The binder covered a surface of a signal transduction histidine kinase from Oxalobacteraceae formed by loops and the neighboring helix and strand residues. All structures and binding outcomes described here were computed, and none were measured.

Target sequence: MRAWIIIAVLTSCVAHAAPAEKDAVALAEKGAQFVRAHGKAEMIARINSKDPEFNQGALYLAMRDMQGITIAHPTTALIGKNLLDVPDADGKLFRQEMVALANGVGHGWVDYKFRNPETGRVEAKRTYVLRVGDVALEAGIYKH

Starting 65-residue minibinder: SAEIEKELKDFIEILKQNFGEEPIEKLVAEGRRKIREKFGNKLTKSEFDEELIEYLQAHARRVAK

Co-folded model of the target and the binder:
């Protein structure tokens, strides 16, 4: 039993290029193309079901409306919630920055603290925000 | 009460996402203890869960420190 666990860990290490900013941008742009082709309702369904096309461990899509409501997220508890006044671990109201970017220039980066689903720990995160139509897509990477 | 229980569960999970699992587990345990100290066994489950939601709302920012 322990030998199989060791083999699985070694396999993970071999395949391990950590996501970078370019990967977050690429995922958000892929999501925006998907929304244009298939509509936001289908994108919401894919995000909420953790479809592997848009959910790759620590790199995943979320969606926010232009008023700041979380309308799609792999963590079910966040869906439908207005979390604009809930800070990160450093006291930062990062979702307000996300909404401002979406309503302003339509894209940009937000830095904050958030739980990494791969480690279960709160880590530094850098999220690319990209408006498409009347929603914003969000894809983030965890920093060292 | 099923709705209140779900609301509490969701709020605890939201707090864990933002502040981490261990700090929030400790805050929840603290909140449960303080509610029992204040009210003894006089509360229904729903009333207890509502008090706990209020406690977490009031004290979650302290965990950020």
């Amino acid at each position: 039993m322990r030998a199989w666990i060791i083999i699985a860990v070694l396999t993970s290490c071999v395949a391990h290029a950590a996501p970078a900013e370019k990967d977050a941008v690429a995922l958000a742009e892929k999501g925006a193309q998907f929304v244009r082709a298939h509509g936001k309702a289908e994108m919401i369904a894919r995000i909420n079901s953790k479809d592997p096309e848009f959910n790759q461990g620590a790199l995943y899509l979320a969606m926010r409306d232009m008023q700041g409501i979380t309308i799609a997220h792999p963590t079910t508890a966040l869906i439908g919630k207005n979390l604009l006044d809930v800070p990160d671990a450093d006291g930062k109201l990062f979702r307000q920055e996300m909404v401002a970017l979406a309503n302003g220039v339509g894209h940009g980066w937000v830095d904050y603290k958030f739980r990494n689903p791969e480690t279960g720990r709160v880590e530094a995160k850098r999220t690319y925000v990209l408006r498409v139509g009347d929603v914003a897509l969000e894809a983030g990477i965890y920093k060292h | 009460s099923a709705e209140i229980e779900k609301e509490l569960k969701d709020f605890i999970e939201i707090l864990k996402q933002n502040f981490g699992e261990e700090p929030i587990e400790k805050l929840v345990a603290e909140g449960r203890r303080k509610i029992r100290e204040k009210f003894g066994n006089k509360l229904t489950k729903s009333e207890f869960d509502e008090e706990l939601i209020e406690y977490l709302q009031a004290h979650a920012r302290r965990v950020a420190k």

The first helix of the binder supplied most of the starting interface. Its Asp10 and Glu13 formed salt bridges with target Lys81 and Arg115, respectively, and its Ile14 lay against target Ala77, Leu78, Lys81 and Leu83. Binder Gln17 and Asn18 hydrogen-bonded to the target backbone, while binder Phe19 and Ala64 touched target Ala89. Each mutant was compared with its parent, the best design up to that point.

E13P+F19L was predicted to bind more weakly than the parent. The mutant could not be placed reliably on the target. Proline removed the charge that paired with target Arg115 and may have distorted the first helix, while leucine removed the aromatic ring beside target Ala89.

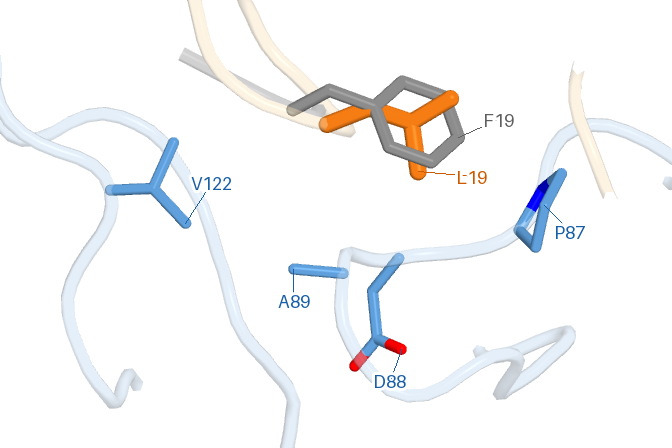
F19L near target Pro87, Asp88 and Ala89, with the old side chain gray, the new one orange and target residues blue. These views use one predicted model apiece and draw its polar contacts as dashes; the discussion ignores those that don't recur across predictions.

With I14N+N18S, predicted binding was diminished. The binding mode was again uncertain. Asparagine put a polar amide where binder Ile14 had met the target's leucines, and serine shortened a side chain that had reached the backbone of target Pro87. Either could have been responsible.

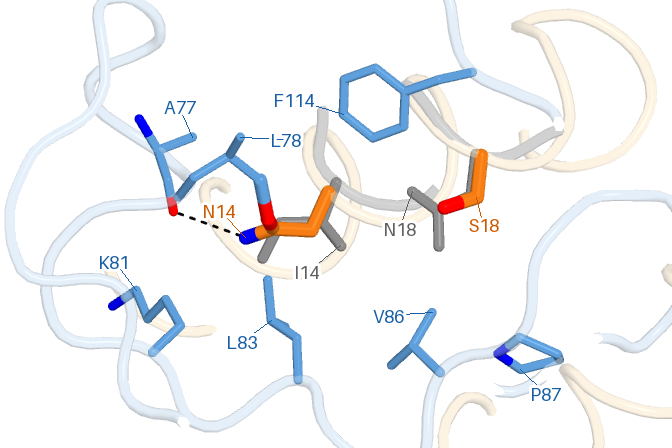
I14N and N18S with target Ala77, Leu78, Leu83 and Pro87.

If E13Q were adopted, the target was expected to be held about as tightly. Glutamine kept the contact with target Ala77 but lost the salt bridge to Arg115, suggesting that this ion pair contributed little. The parent was retained.

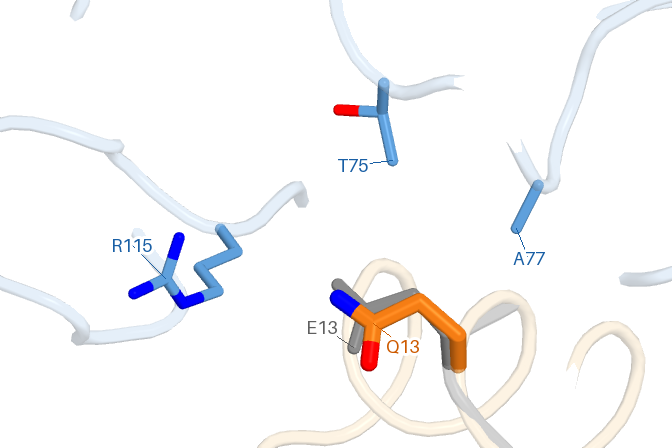
E13Q with target Thr75, Ala77 and Arg115.

E13H+F19W made the binder far more potent in the prediction, and this mutant became the parent. Binder His13 touched only target Ala77. Where Phe19 had touched target Ala89 alone, Trp19 lay along Pro87, Asp88 and Ala89 and hydrogen-bonded to the backbone of the first two. At the binder's C-terminal end, Val63 gained contact with target Pro87, and Ala64 with Pro87 and Leu93.

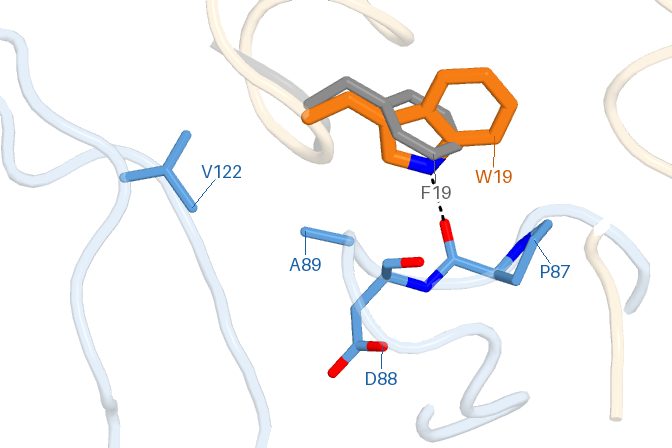
F19W with target Pro87, Asp88 and Ala89.

The computed effect of W19F was strongly unfavorable. Phenylalanine covered the same three loop residues but, lacking the indole NH, lost the hydrogen bonding. Binder Val63 and Ala64 also lost their new contacts. This isolated tryptophan as the source of the preceding gain, perhaps because it seated the binder against the loop.

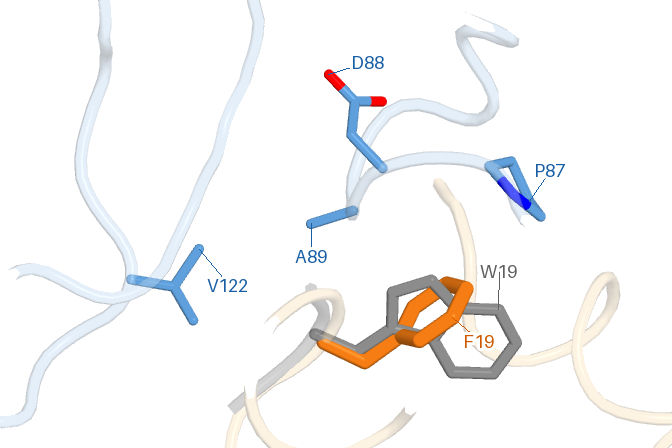
W19F with target Pro87, Asp88 and Ala89.

H13E was predicted to bind more strongly than the parent and was carried forward. Both side chains touched only target Ala77, and the salt bridge did not return, so the contacts did not explain the gain. The new parent differed from the start only by F19W.

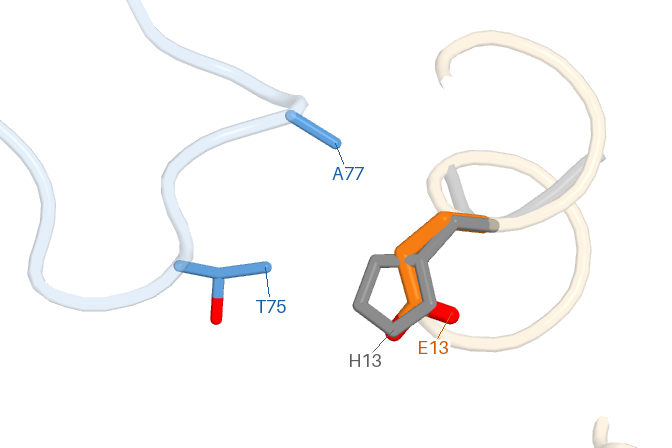
H13E with target Thr75 and Ala77.

In the presence of E21K+A60I, modelled binding fell sharply. No dependable arrangement of the complex emerged. Binder Glu21, in the second helix, had made no persistent target contact, and Ala60, in the third, had only grazed target Pro87. A branched side chain may have crowded that spot, although the charge reversal could not be excluded.

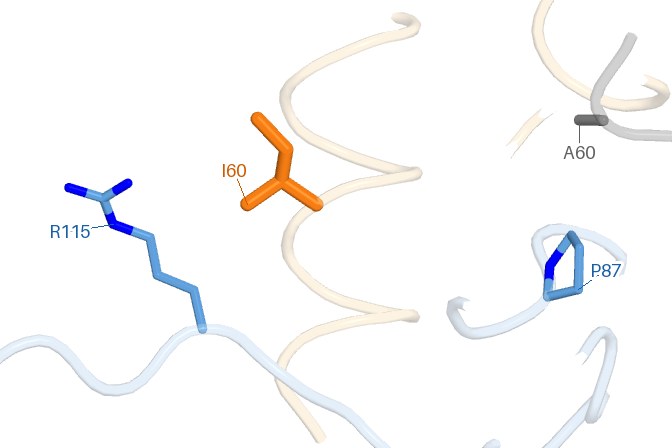
A60I overlaid on the parent's pose, with target Pro87 and Arg115.

With A64K, the target was expected to be held much more weakly. Binder Ala64 had rested against target Pro87 and Leu93, whereas lysine only brushed Gly91. This nonpolar patch apparently suited a methyl group better than a long, charged side chain.

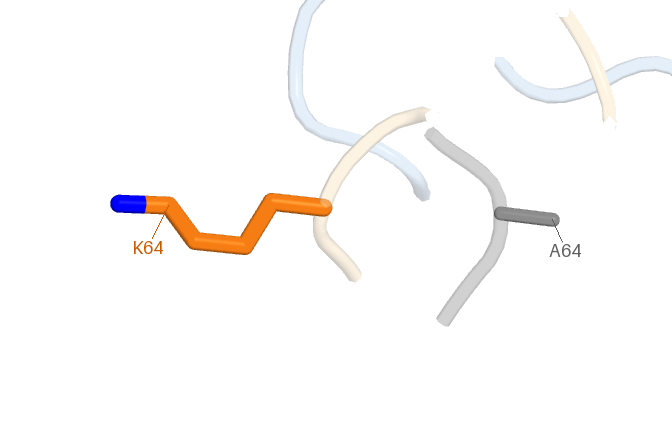
A64K, with the parent binder overlaid on the mutant's pose.

D10S+F11V left the binder far less potent in the prediction. Binder Ser10 lost the salt bridge to target Lys81 and kept only marginal contact with that residue and Ala77. Binder Val11 no longer reached target Val86 as Phe11 had, and binder Val63 left target Pro87. The losses of charge and of nonpolar bulk were both plausible causes.

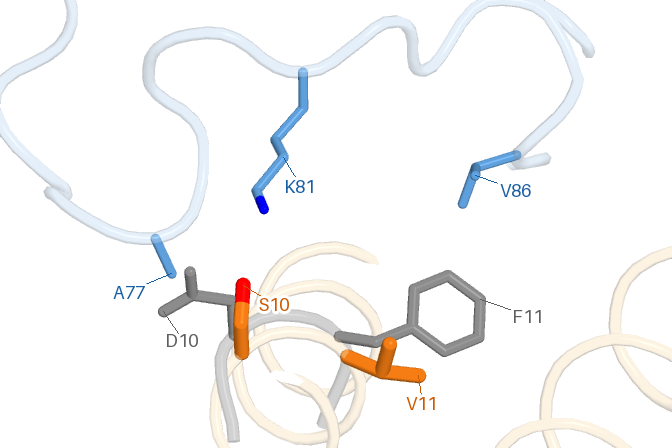
D10S and F11V with target Ala77, Lys81 and Val86.

For V63T+A64I, the computed effect was strongly unfavorable. The more polar Thr63 of the binder only skimmed target Pro87 and Gly91. Ile64 still met target Pro87 and Leu93, but binder Lys65 lost its contact and backbone hydrogen bond with target Gly91. Added polarity or bulk may have displaced the C-terminus.

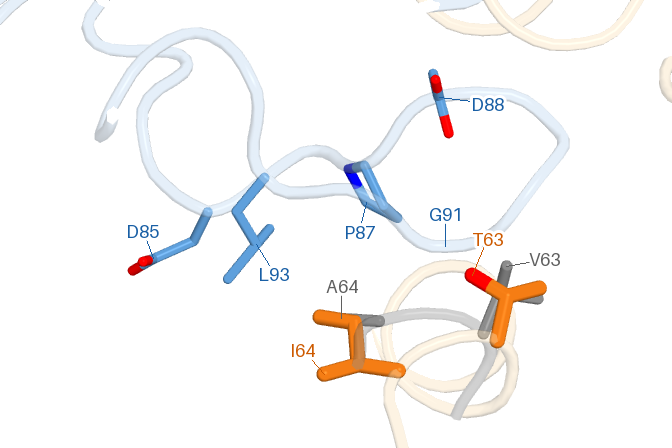
V63T and A64I with target Pro87, Gly91 and Leu93.

W19F+H59F was predicted to bind more strongly than the parent and replaced it. Binder Phe19 kept contact with target Pro87, Asp88 and Ala89 but gave up the hydrogen bond to Pro87. Neither histidine nor phenylalanine at binder position 59 touched the target consistently. Since W19F alone had been damaging in an earlier parent, Phe59 probably compensated, possibly by improving packing within the binder.

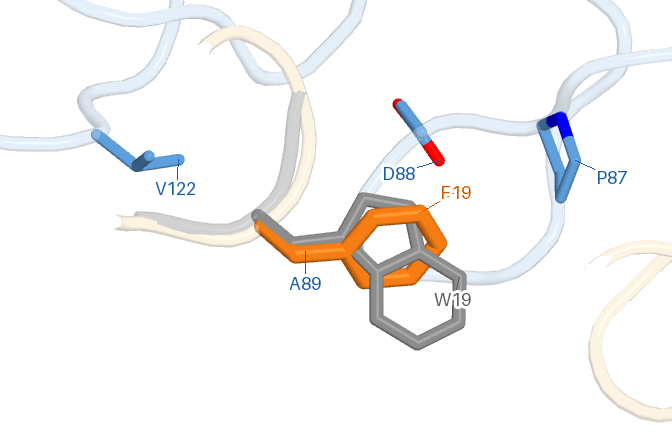
W19F with target Pro87, Asp88, Ala89 and Val122.

With K6E+F19W, predicted binding was diminished. K6E removed a positive charge near target Lys81 but formed no salt bridge. Binder Trp19 touched target Asp88 and Ala89 without hydrogen bonding, and both it and binder Val63 lost contact with target Pro87. The benefit of tryptophan may have depended on its surroundings, though K6E was not tested separately.

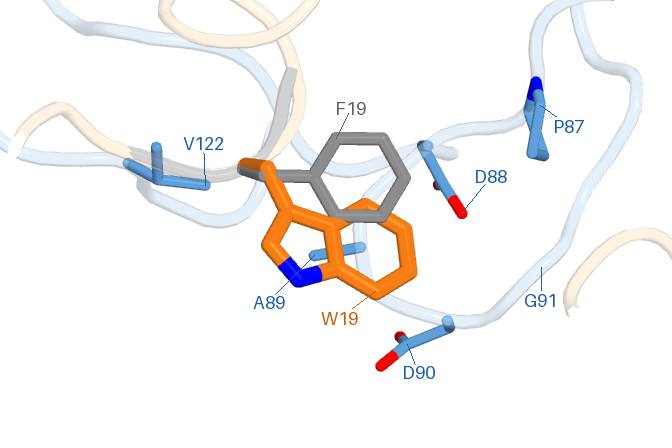
F19W with target Pro87 through Gly91.

Adopting F19L+A64V was expected to loosen the hold on the target greatly. Binder Leu19 touched only target Asp88, presumably covering the loop less well than a flat ring. Val64 retained target Pro87 and Leu93, as alanine had. New contacts from binder Asn18 to target Val86 and Arg95, and from binder Lys65 to target Asp90, did not compensate.

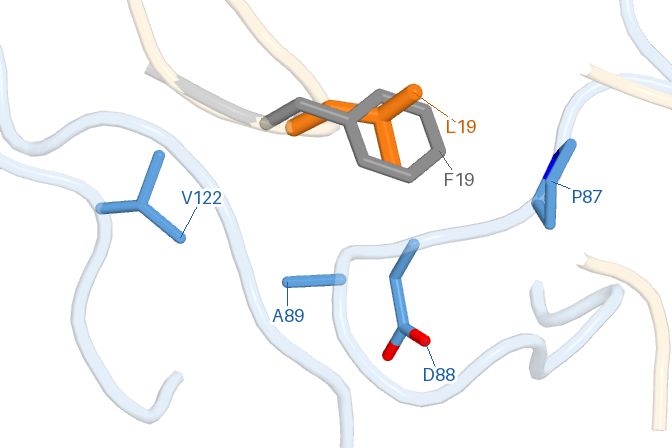
F19L with target Pro87, Asp88 and Ala89.

N18T+R36K left predicted potency about equal to that of the parent, which was retained. Like asparagine, binder Thr18 hydrogen-bonded to the backbone of target Pro87 and Ala89 and touched Phe114, and it added contacts with Asp88 and Phe94. The conservative substitution at binder position 36, in the second helix, made no steady contact with the target.

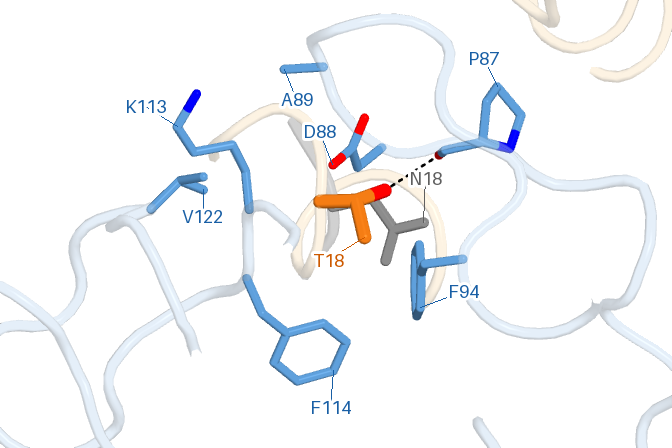
N18T with target Pro87, Ala89, Phe94 and Phe114.

The computed effect of K26E+Y55F was roughly neutral, and the parent stayed unchanged. These positions, in the binder's second and third helices, made no lasting target contact before or after substitution, consistent with their tolerance of a reversed charge and a lost hydroxyl.

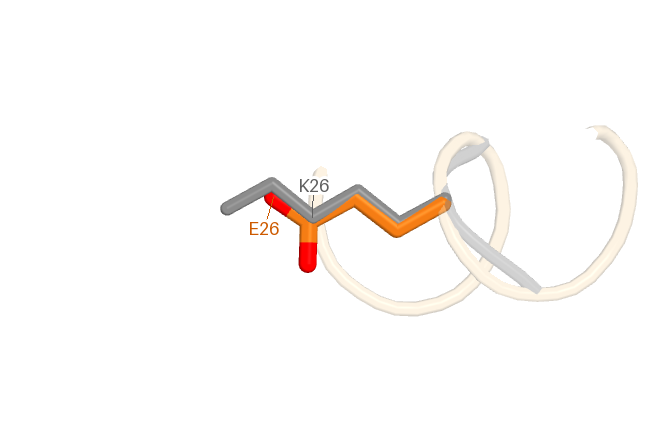
K26E, with no target residue close enough to be drawn.

N18H+K65N was predicted to bind about as strongly as the parent and was not adopted. Binder His18 exchanged the hydrogen bonds to target Pro87 and Ala89 for one to Arg95, and lay against Val86, Phe94 and Phe114. Binder Asn65 lost the interactions with target Gly91. These gains and losses may have balanced.

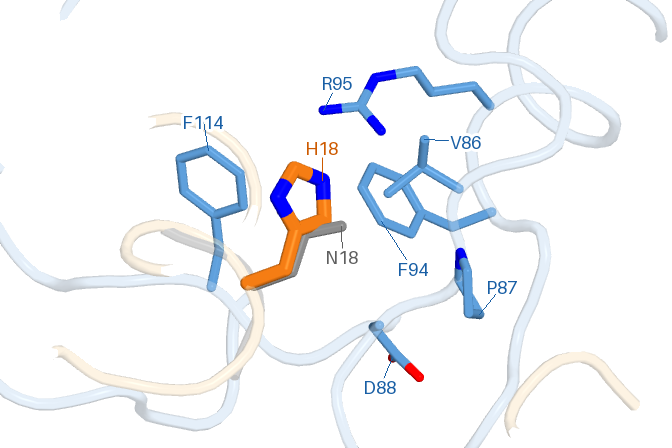
N18H with target Val86, Phe94, Arg95 and Phe114.

The best design overall was the W19F+H59F mutant: SAEIEKELKDFIEILKQNFGEEPIEKLVAEGRRKIREKFGNKLTKSEFDEELIEYLQAFARRVAK

Its modelled interface was confident, and its predicted binding was far stronger than that of the starting design. Because positions 13 and 19 had reverted, H59F alone accounted for the difference, evidently by an indirect route.

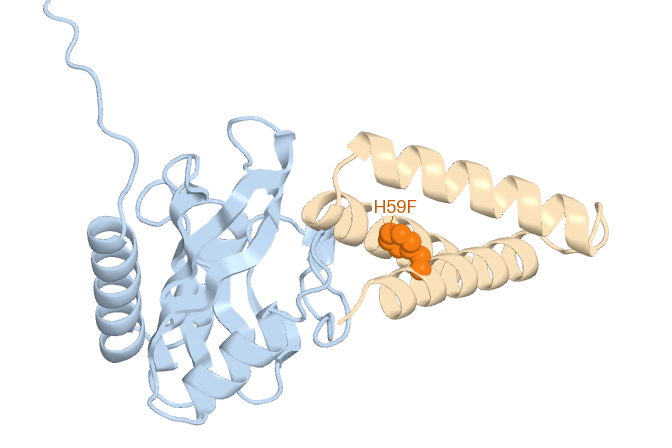
The final complex, with the target pale blue, the binder pale orange and the side chain differing from the start as orange spheres.

The predictions favored a binder that engaged the target with its first helix and its C-terminal end. In that helix, they retained an acidic Asp10 facing target Lys81, an aromatic Phe11 and a nonpolar Ile14 against target Ala77, Leu78 and Leu83, although these were only substituted in pairs. Binder Gln17, which contacted target Thr75, Phe114 and Arg115, was never varied. Position 13 favored glutamate over histidine and tolerated glutamine, while position 18 accepted asparagine, threonine or histidine.

The target's Pro87–Ala89 loop favored an aromatic residue at binder position 19: tryptophan alongside His59, with phenylalanine sufficing alongside the preferred Phe59. Near target Pro87 and Leu93, the predictions favored the small nonpolar Ala60, Val63 and Ala64 of the binder. They argued against lysine at position 64 and, less certainly because the substitutions were paired, against added bulk at 60 or 64, polar residues at 14 or 63, leucine at 19 and proline in the first helix.